The binder covered a run of strands on elongation factor P from Borreliella afzelii, along with a neighbouring loop and a helical patch. This surface had a small hydrophobic centre bordered by lysines, arginines and acidic residues.

Target sequence: MAVVKSSEIEKGSFLLIKGAPHIVLEREFSKTGRGGAIVRLKLKNLKNKFVIRETLKGADTAEAIEIYEASVQYLYKDKDVLVFMDLETYDQISLDLKENANFQDKVLFLQESEIYSLIMFDNVVIDIKLAPKIAFEVVEVEAAVKGDTVTNAMKNITLNTGLIIKAPLFINVGDKVLVNSETKEYAERIKN

Starting binder sequence: QVEKMRAMLAEVEALANGNKDVSTERFEKIAEDFVQLTGLTGLGPMADLPPDDSFDDQREIKSQLRGMAMALRKLLSQQ

Predicted complex (target, then binder):
């Protein structure tokens, strides 16, 4: 970690702001007459993804931080703890969902033995990178209701990880489907 | 859990629609509580933010609070 002057901060910089890692989305520099330089920052919190704005004056400093990616294999979930193995060090990384509620949305997108990228700060997991669309196998489908005449009618399906989503009526057990990892919605059926 | 979401929705809507400024500190606390309660982050609601054509902190804060409200309403409608 390094202390940097406000003038050294660029778009894409990582900063520790109020104890949380942020990325600089936008930077605006203004020179004022007698007031000196002003730097306005648009900052995205890397863990909760909310945006704040900060204003720094010419003499102000900020703490620059290093964010890194770790390639990991998802090993298993034990109650509320996800366990991964770092593919370079072979160390285990544990992620407690009770203390990291921001990952609850991602749990059922993770498949055992699959490889993921973790976004890390100071040996703490701040994010799990998911592909934009993730393939699943359909293991259960809701029974079709007679009289469903709308062509866009949807039914609940259960995927191999336990994830339940809405999908078109033509989806059957054994089908493979792509699911949008951000919206958590059915995207398309995969051809064999 | 439902009661906590309804209470947060009421608070968030009052702040988003009111004329009073919301400090960055208060917003960050609300954001932390929102994530803890719902497990959701800002990615979904922030996709609907208007183009950034100003450096008005309050406009950005209140837009995100409205996003939280939308997410809470969606979750509550699934009860």
């Amino acid at each position: 970690m390094a202390v940097v002057k406000s003038s050294e901060i660029e778009k894409g910089s990582f900063l520790l702001i109020k104890g949380a890692p942020h990325i600089v989305l936008e930077r605006e520099f203004s020179k004022t007459g007698r007031g000196g330089a002003i730097v306005r920052l648009k900052l995205k919190n890397l863990k909760n993804k909310f945006v704040i704005r900060e204003t720094l004056k010419g003499a102000d400093t900020a703490e620059a931080i290093e964010i890194y990616e770790a390639s990991v294999q998802y090993l298993y979930k034990d109650k509320d703890v996800l366990v991964f193995m770092d593919l370079e060090t072979y160390d285990q990384i544990s992620l407690d969902l009770k203390e990291n509620a921001n990952f609850q949305d991602k749990v059922l997108f993770l498949q055992e033995s699959e490889i993921y990228s973790l976004i890390m700060f100071d040996n703490v997991v701040i994010d799990i990178k998911l592909a934009p669309k993730i393939a699943f196998e359909v293991v259960e489908v809701e029974a079709a209701v007679k009289g469903d005449t709308v062509t866009n009618a949807m039914k609940n399906i259960t995927l191999n990880t336990g994830l339940i989503i809405k999908a078109p009526l033509f989806i059957n057990v054994g089908d493979k489907v792509l699911v949008n990892s951000e919206t958590k919605e059915y995207a398309e059926r995969i051809k064999n | 859990q439902v009661e906590k979401m309804r209470a947060m929705l009421a608070e968030v809507e009052a702040l988003a629609n009111g004329n009073k400024d919301v400090s960055t500190e208060r917003f960050e606390k609300i954001a932390e509580d929102f994530v803890q309660l719902t497990g959701l982050t800002g990615l979904g609601p922030m996709a609907d933010l208007p183009p950034d054509d100003s450096f008005d902190d309050q406009r950005e804060i209140k837009s995100q609070l409205r996003g939280m409200a939308m997410a809470l309403r969606k979750l509550l409608s699934q009860q």

Every binding outcome here came from a predicted interface, so structures and results alike were computed, not measured.

At the start, binder F27, A31, F34, M46, Q64 and M68 surrounded target F50, while binder T24, F27 and E28 covered target I52. A binder loop carrying D52, S54 and F55 lay by target R53. Each variant was made from, and compared with, the parent sequence, meaning the best design up to that point.

## Variant 1: Q36K

Q36K left computed binding about the same. The glutamine, on binder helix 2, had only grazed target K98 and A101, and the lysine only grazed A101. With so little contact, the added charge probably had little to act on. The parent sequence stayed.

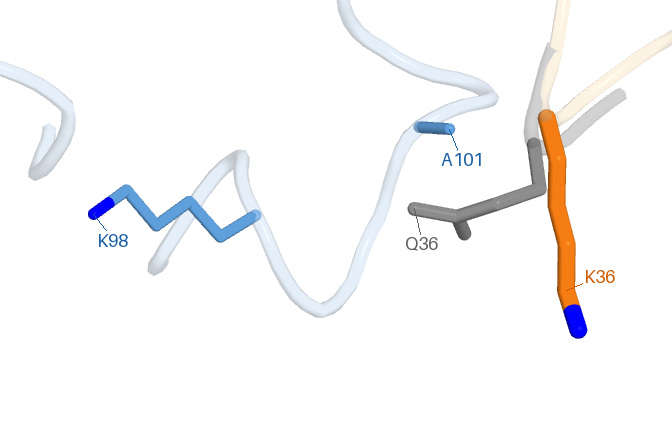
Q36K near target K98 and A101, with the old side chain gray, the new one orange and target residues blue. The close-ups each come from a single predicted structure, whose polar contacts are dashed; a bond that most other predictions lack is treated as absent in the text.

## Variant 2: T24F, F27M, E28F

With T24F, F27M and E28F, computed binding went down sharply. All three original residues had rested on target I52, with F27 also reaching target F50 and E28 forming a salt bridge to target K18. The variant had no reliable pose. Two new rings may have crowded the patch, but no single edit could be blamed.

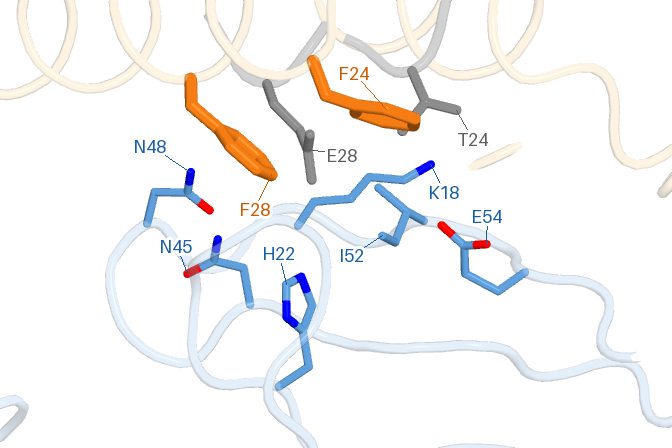
E28F and T24F, with target K18, H22, I52 and E54.

## Variant 3: L43D

L43D improved the modelled interface. The leucine on binder helix 3 had leaned against target K49. Aspartate kept that contact and added a salt bridge to target K44, suggesting that an acid suited this pair of lysines better than a hydrocarbon did. Although salt bridges to target K18 and R53 disappeared elsewhere, L43D entered the parent sequence.

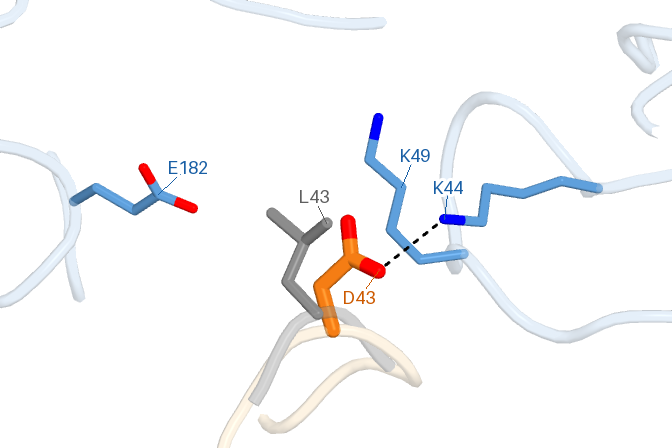
L43D, with target K44, K49 and E182.

## Variant 4: P45V, E60G

P45V and E60G together made no real difference to computed binding. Valine on binder helix 3 reached target F50, where proline had made no steady contact. On helix 4, glycine gave up the glutamate's packing against target V51 and its salt bridge to target R53. A gain may have offset a loss, and the pair was not adopted.

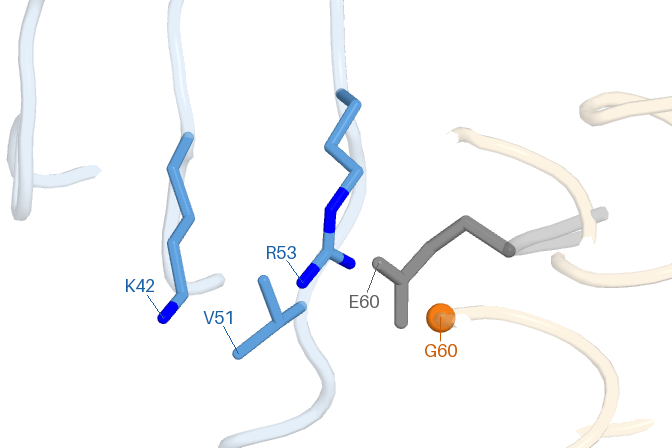
E60G, with target K42, V51 and R53.

## Variant 5: Q64E

The Q64E variant was expected to be a much weaker binder. The glutamine on helix 4 had touched target F50 and V51 and hydrogen-bonded to the V51 backbone. Glutamate retained the F50 contact and a hydrogen bond but lost the V51 packing, while binder T24 and E28 came off target I52. A likely cost was stripping water from a charge beside the hydrophobic centre.

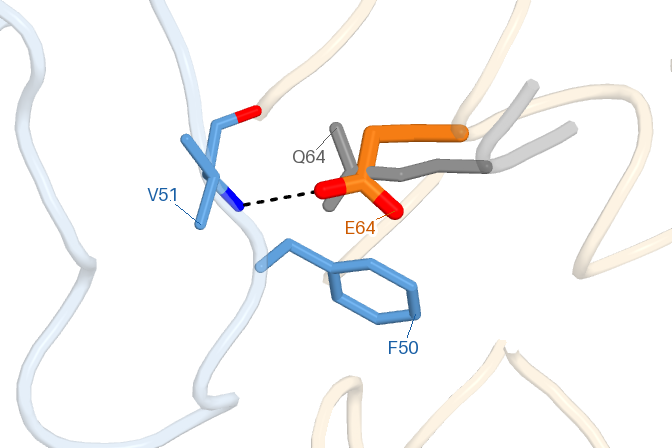
Q64E beside target F50 and V51.

## Variant 6: G39P, E60G, M68I

The modelled interface deteriorated badly with G39P, E60G and M68I, and the binder could not be placed with confidence. Binder G39 had sat in a loop skimming target A101 and N102, and M68 had lain against target F50. Since E60G was tolerated in variant 4, a stiffened loop or a branched side chain beside F50 seemed the likelier cause.

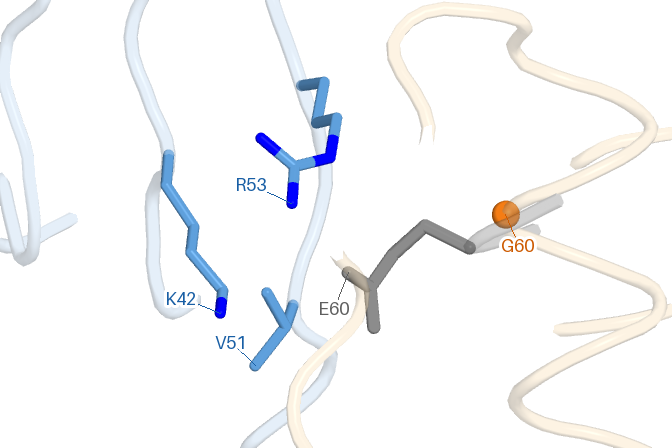
E60G, shown with target K42, V51 and R53.

## Variant 7: F27V, G42M, F55R

F27V, G42M and F55R sent computed binding far down, leaving no dependable pose. Binder F27 had covered target F50 and I52, binder G42 had made a backbone hydrogen bond to target N48, and binder F55 had lain across target E28, R40 and R53. Three separate parts of the interface changed at once, so their shares of the loss were unknown.

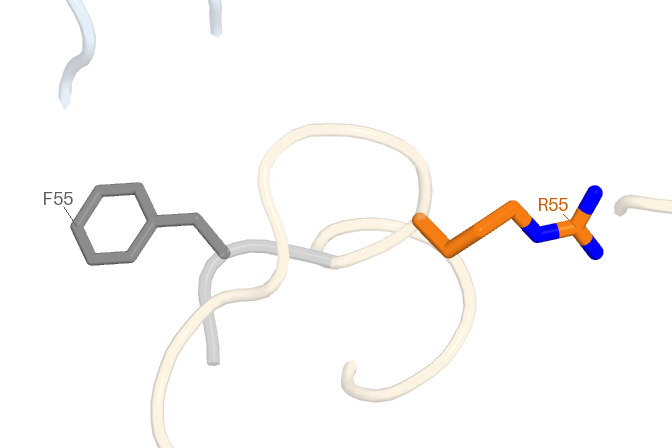
F55R, with the old binder laid onto the new pose and no target residue near enough to draw.

## Variant 8: D57E, E60G

Computed binding went up slightly with D57E and E60G. Both helix 4 residues had engaged target R53, and both replacements barely reached it. Meanwhile binder D52 regained its salt bridge to R53, binder E25 paired with target K18, and binder F55 reached target R27. Removing a competing acid may have freed R53 for the binder loop, though neither edit was tested alone. Both joined the parent sequence.

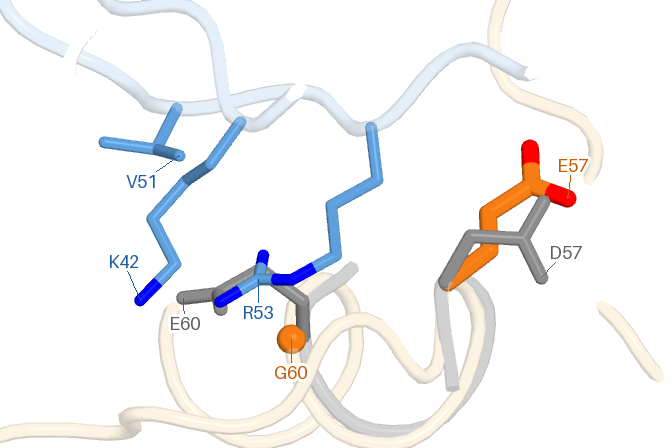
E60G and D57E, with target K42, V51 and R53.

## Variant 9: G60W

G60W was predicted to give a far weaker binder. Where glycine had hardly touched the target, tryptophan pressed against target K42, V51 and R53 and hydrogen-bonded to the V51 backbone. However, the salt bridges from binder D43 to target K44 and from binder E25 to target K18 were lost. The bulky ring apparently won local contacts by unsettling the wider fit.

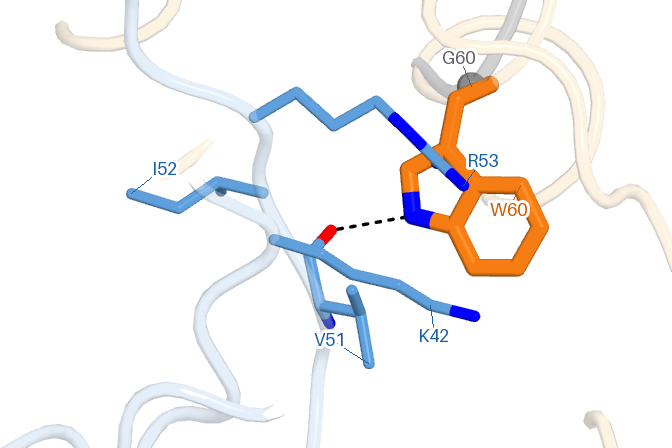
G60W among target K42, V51, I52 and R53.

## Variant 10: G42Y, D53Q

After G42Y and D53Q, computed binding fell steeply, and no trustworthy pose emerged. Binder D53 had only brushed target K42, whereas binder G42 had bonded backbone to backbone with target N48. That close approach may have left no room for tyrosine. This would also fit variant 7, although neither variant isolated the glycine.

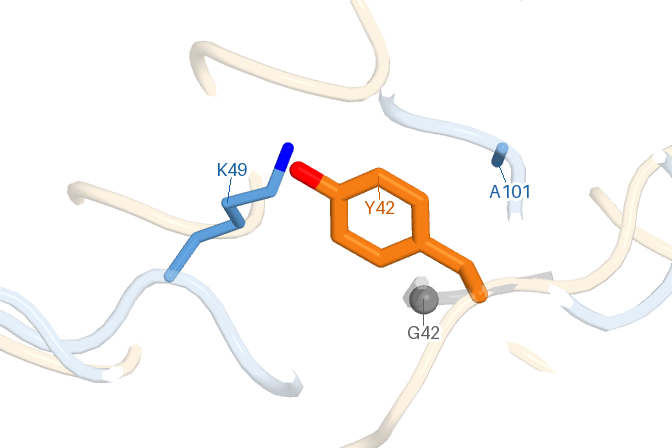
G42Y, with the old binder laid onto the new pose and target K49 and A101 drawn.

## Variant 11: V35F, E57Y

V35F with E57Y made the modelled interface deteriorate severely. Binder V35 had sat against target N102, and binder E57 had scarcely met target R53. The new pose was too uncertain to read contacts from. Either aromatic ring could have been too large for its site.

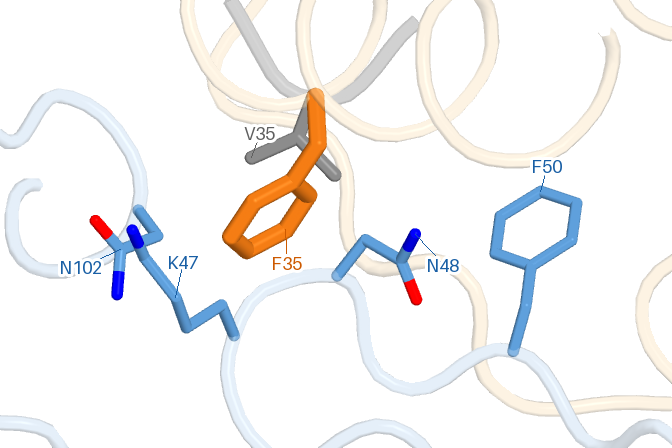
V35F, with target K47, N48, F50 and N102.

## Variant 12: Q36K, F55W, S63K

Computed binding held level with Q36K, F55W and S63K, so the parent sequence stood. Tryptophan kept the phenylalanine's contacts with target E26, R27, E28, R40 and L41 and added K42, suggesting room for either ring. Binder K36 lost the glutamine's hydrogen bond to the target K98 backbone, and binder position 63 made no lasting contact before or after.

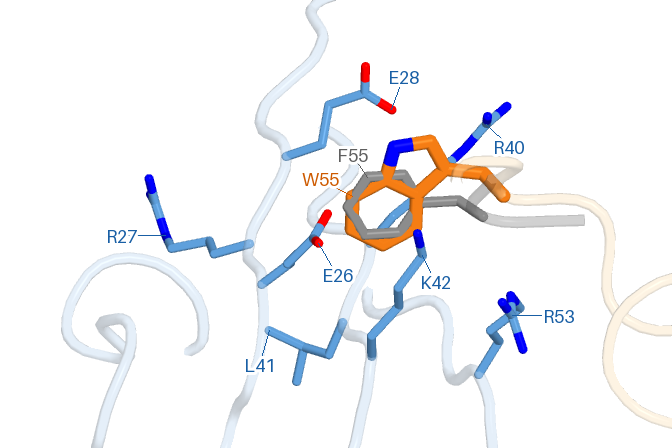
F55W, with target E26, R27, E28, R40, L41, K42 and R53.

## Variant 13: M68W

M68W alone drove computed binding down heavily. The methionine on helix 4 had been part of the cluster around target F50, and with tryptophan the binder had no convincing placement. A flexible chain probably fitted a space there that a rigid double ring could not.

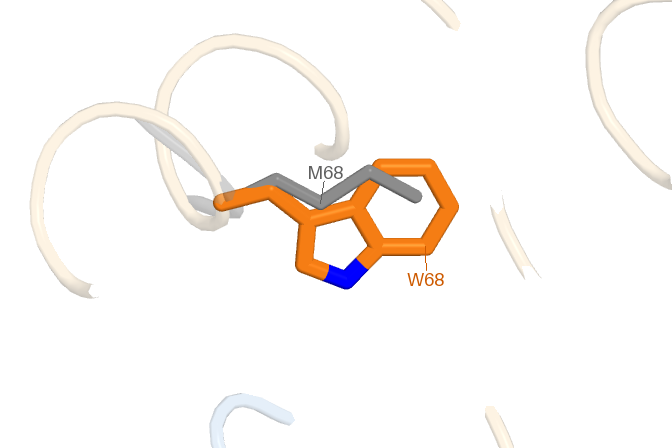
M68W, with the old binder laid onto the new pose and no target residue within drawing range.

## Variant 14: V35L

The V35L variant was expected to bind about as well as the parent sequence, and was not kept. Leucine preserved the contact with target N102 and also reached target K47 and N48, while binder E25 lost its salt bridge to target K18. The site seemed to accept a slightly larger aliphatic residue without rewarding it.

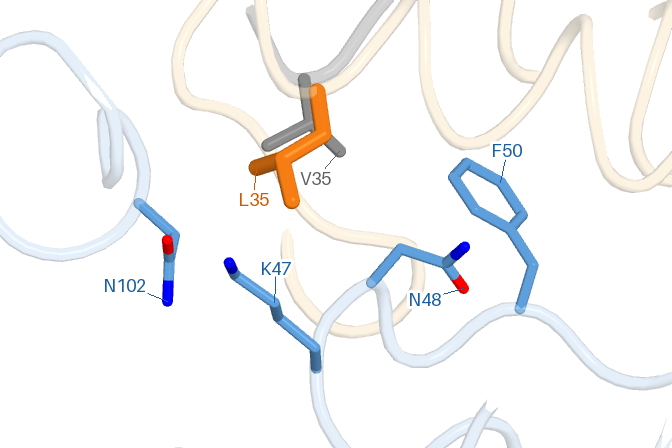
V35L, with target K47, N48, F50 and N102.

## Variant 15: T24Q, G39D

T24Q and G39D lowered computed binding. Glutamine stayed on target I52 and traded the threonine's contact with target K18 for hydrogen bonds to target E54 and the R53 backbone. Aspartate settled against target A101, which glycine had only skimmed. Elsewhere, binder F27 left target I52 and binder V35 left target N102, so lost packing may have outweighed the new polar contacts.

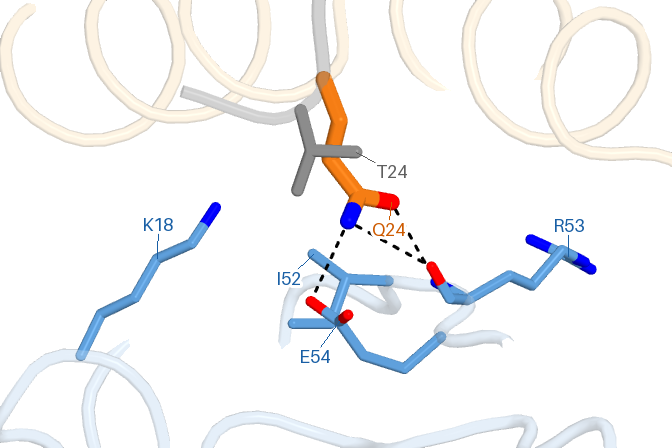
T24Q, with target K18, I52, R53 and E54.

## Variant 16: E32N, G44K, P45V

The modelled interface improved with E32N, G44K and P45V. None of the old residues had held a steady target contact. Now binder N32 hydrogen-bonded to target N48, binder K44 formed a salt bridge with target D105, and binder V45 rested on target F50. Each suited its partner chemically, although their contributions could not be separated. All three were carried into the parent sequence.

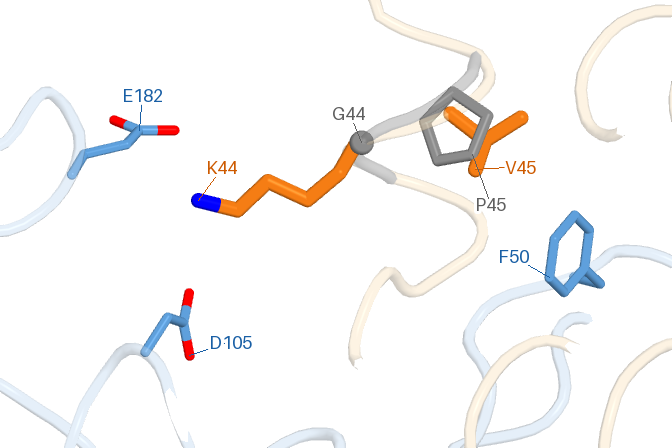
G44K and P45V, with target F50, D105 and E182.

## Variant 17: Q36K, D52Y

Q36K and D52Y left the predicted binding essentially unchanged. Lysine replaced the glutamine's hydrogen bond to the target K98 backbone with a salt bridge to target E99. Tyrosine kept a backbone hydrogen bond with target R53 and lay against it, but lost the aspartate's salt bridge there and its bond to target K42. These trades may have cancelled, and neither edit was kept.

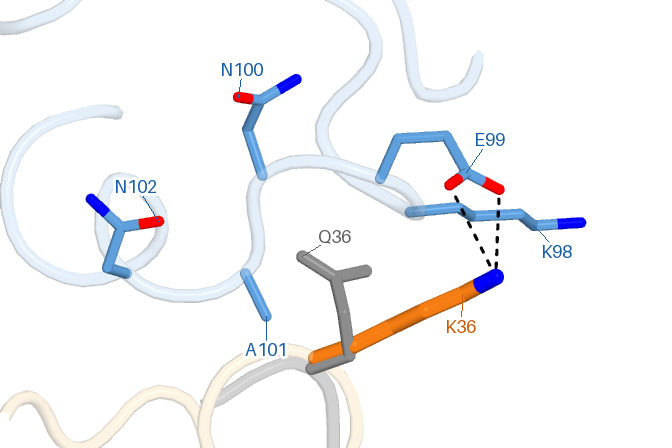
Q36K, with target K98, E99, N100, A101 and N102.

## What the predictions favored

The best design overall was variant 16, carrying E32N, L43D, G44K, P45V, D57E and E60G. Its interface was modelled with confidence, and it was expected to be a much stronger binder than the start.

Final binder sequence: QVEKMRAMLAEVEALANGNKDVSTERFEKIANDFVQLTGLTGDKVMADLPPDDSFDEQRGIKSQLRGMAMALRKLLSQQ

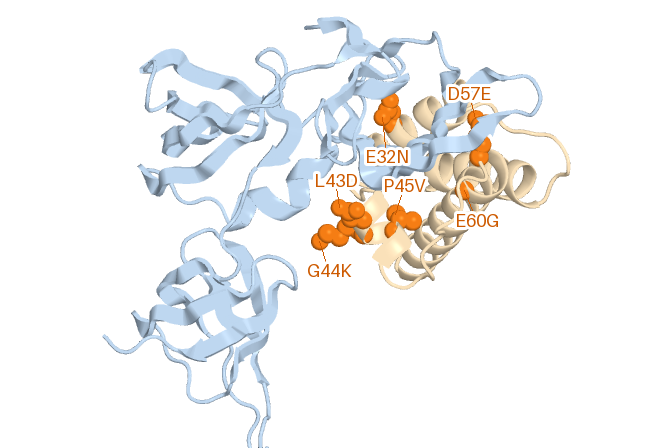
The final complex, with the target pale blue, the binder pale orange and side chains that differ from the start as orange spheres.

The predictions favored a close hydrophobic fit around target F50, supplied by binder F27, A31, F34, V45 and a flexible M68, with binder T24, F27 and E28 covering target I52. Beside that centre, they preferred a neutral glutamine at binder position 64, bonded to the target V51 backbone. Every well-ranked variant also kept glycine at binder position 42, a modest aliphatic residue at 35 and an aromatic ring at 55.

Around the rim, they favored complementary polar groups: acids at binder positions 43 and 52 facing target K44 and R53, a lysine at 44 facing target D105, and an amide at 32 facing target N48. Of these, only the acid at 43 was tested alone, and position 52 also tolerated tyrosine in combination with Q36K.

The clearest things to avoid were tryptophan at binder position 60 or 68 and a negative charge at 64. Aromatic rings at 24, 28, 35 and 42 were suspect too, though seen only in combined edits. Extra local contacts did not raise predicted binding when the surrounding fit gave way.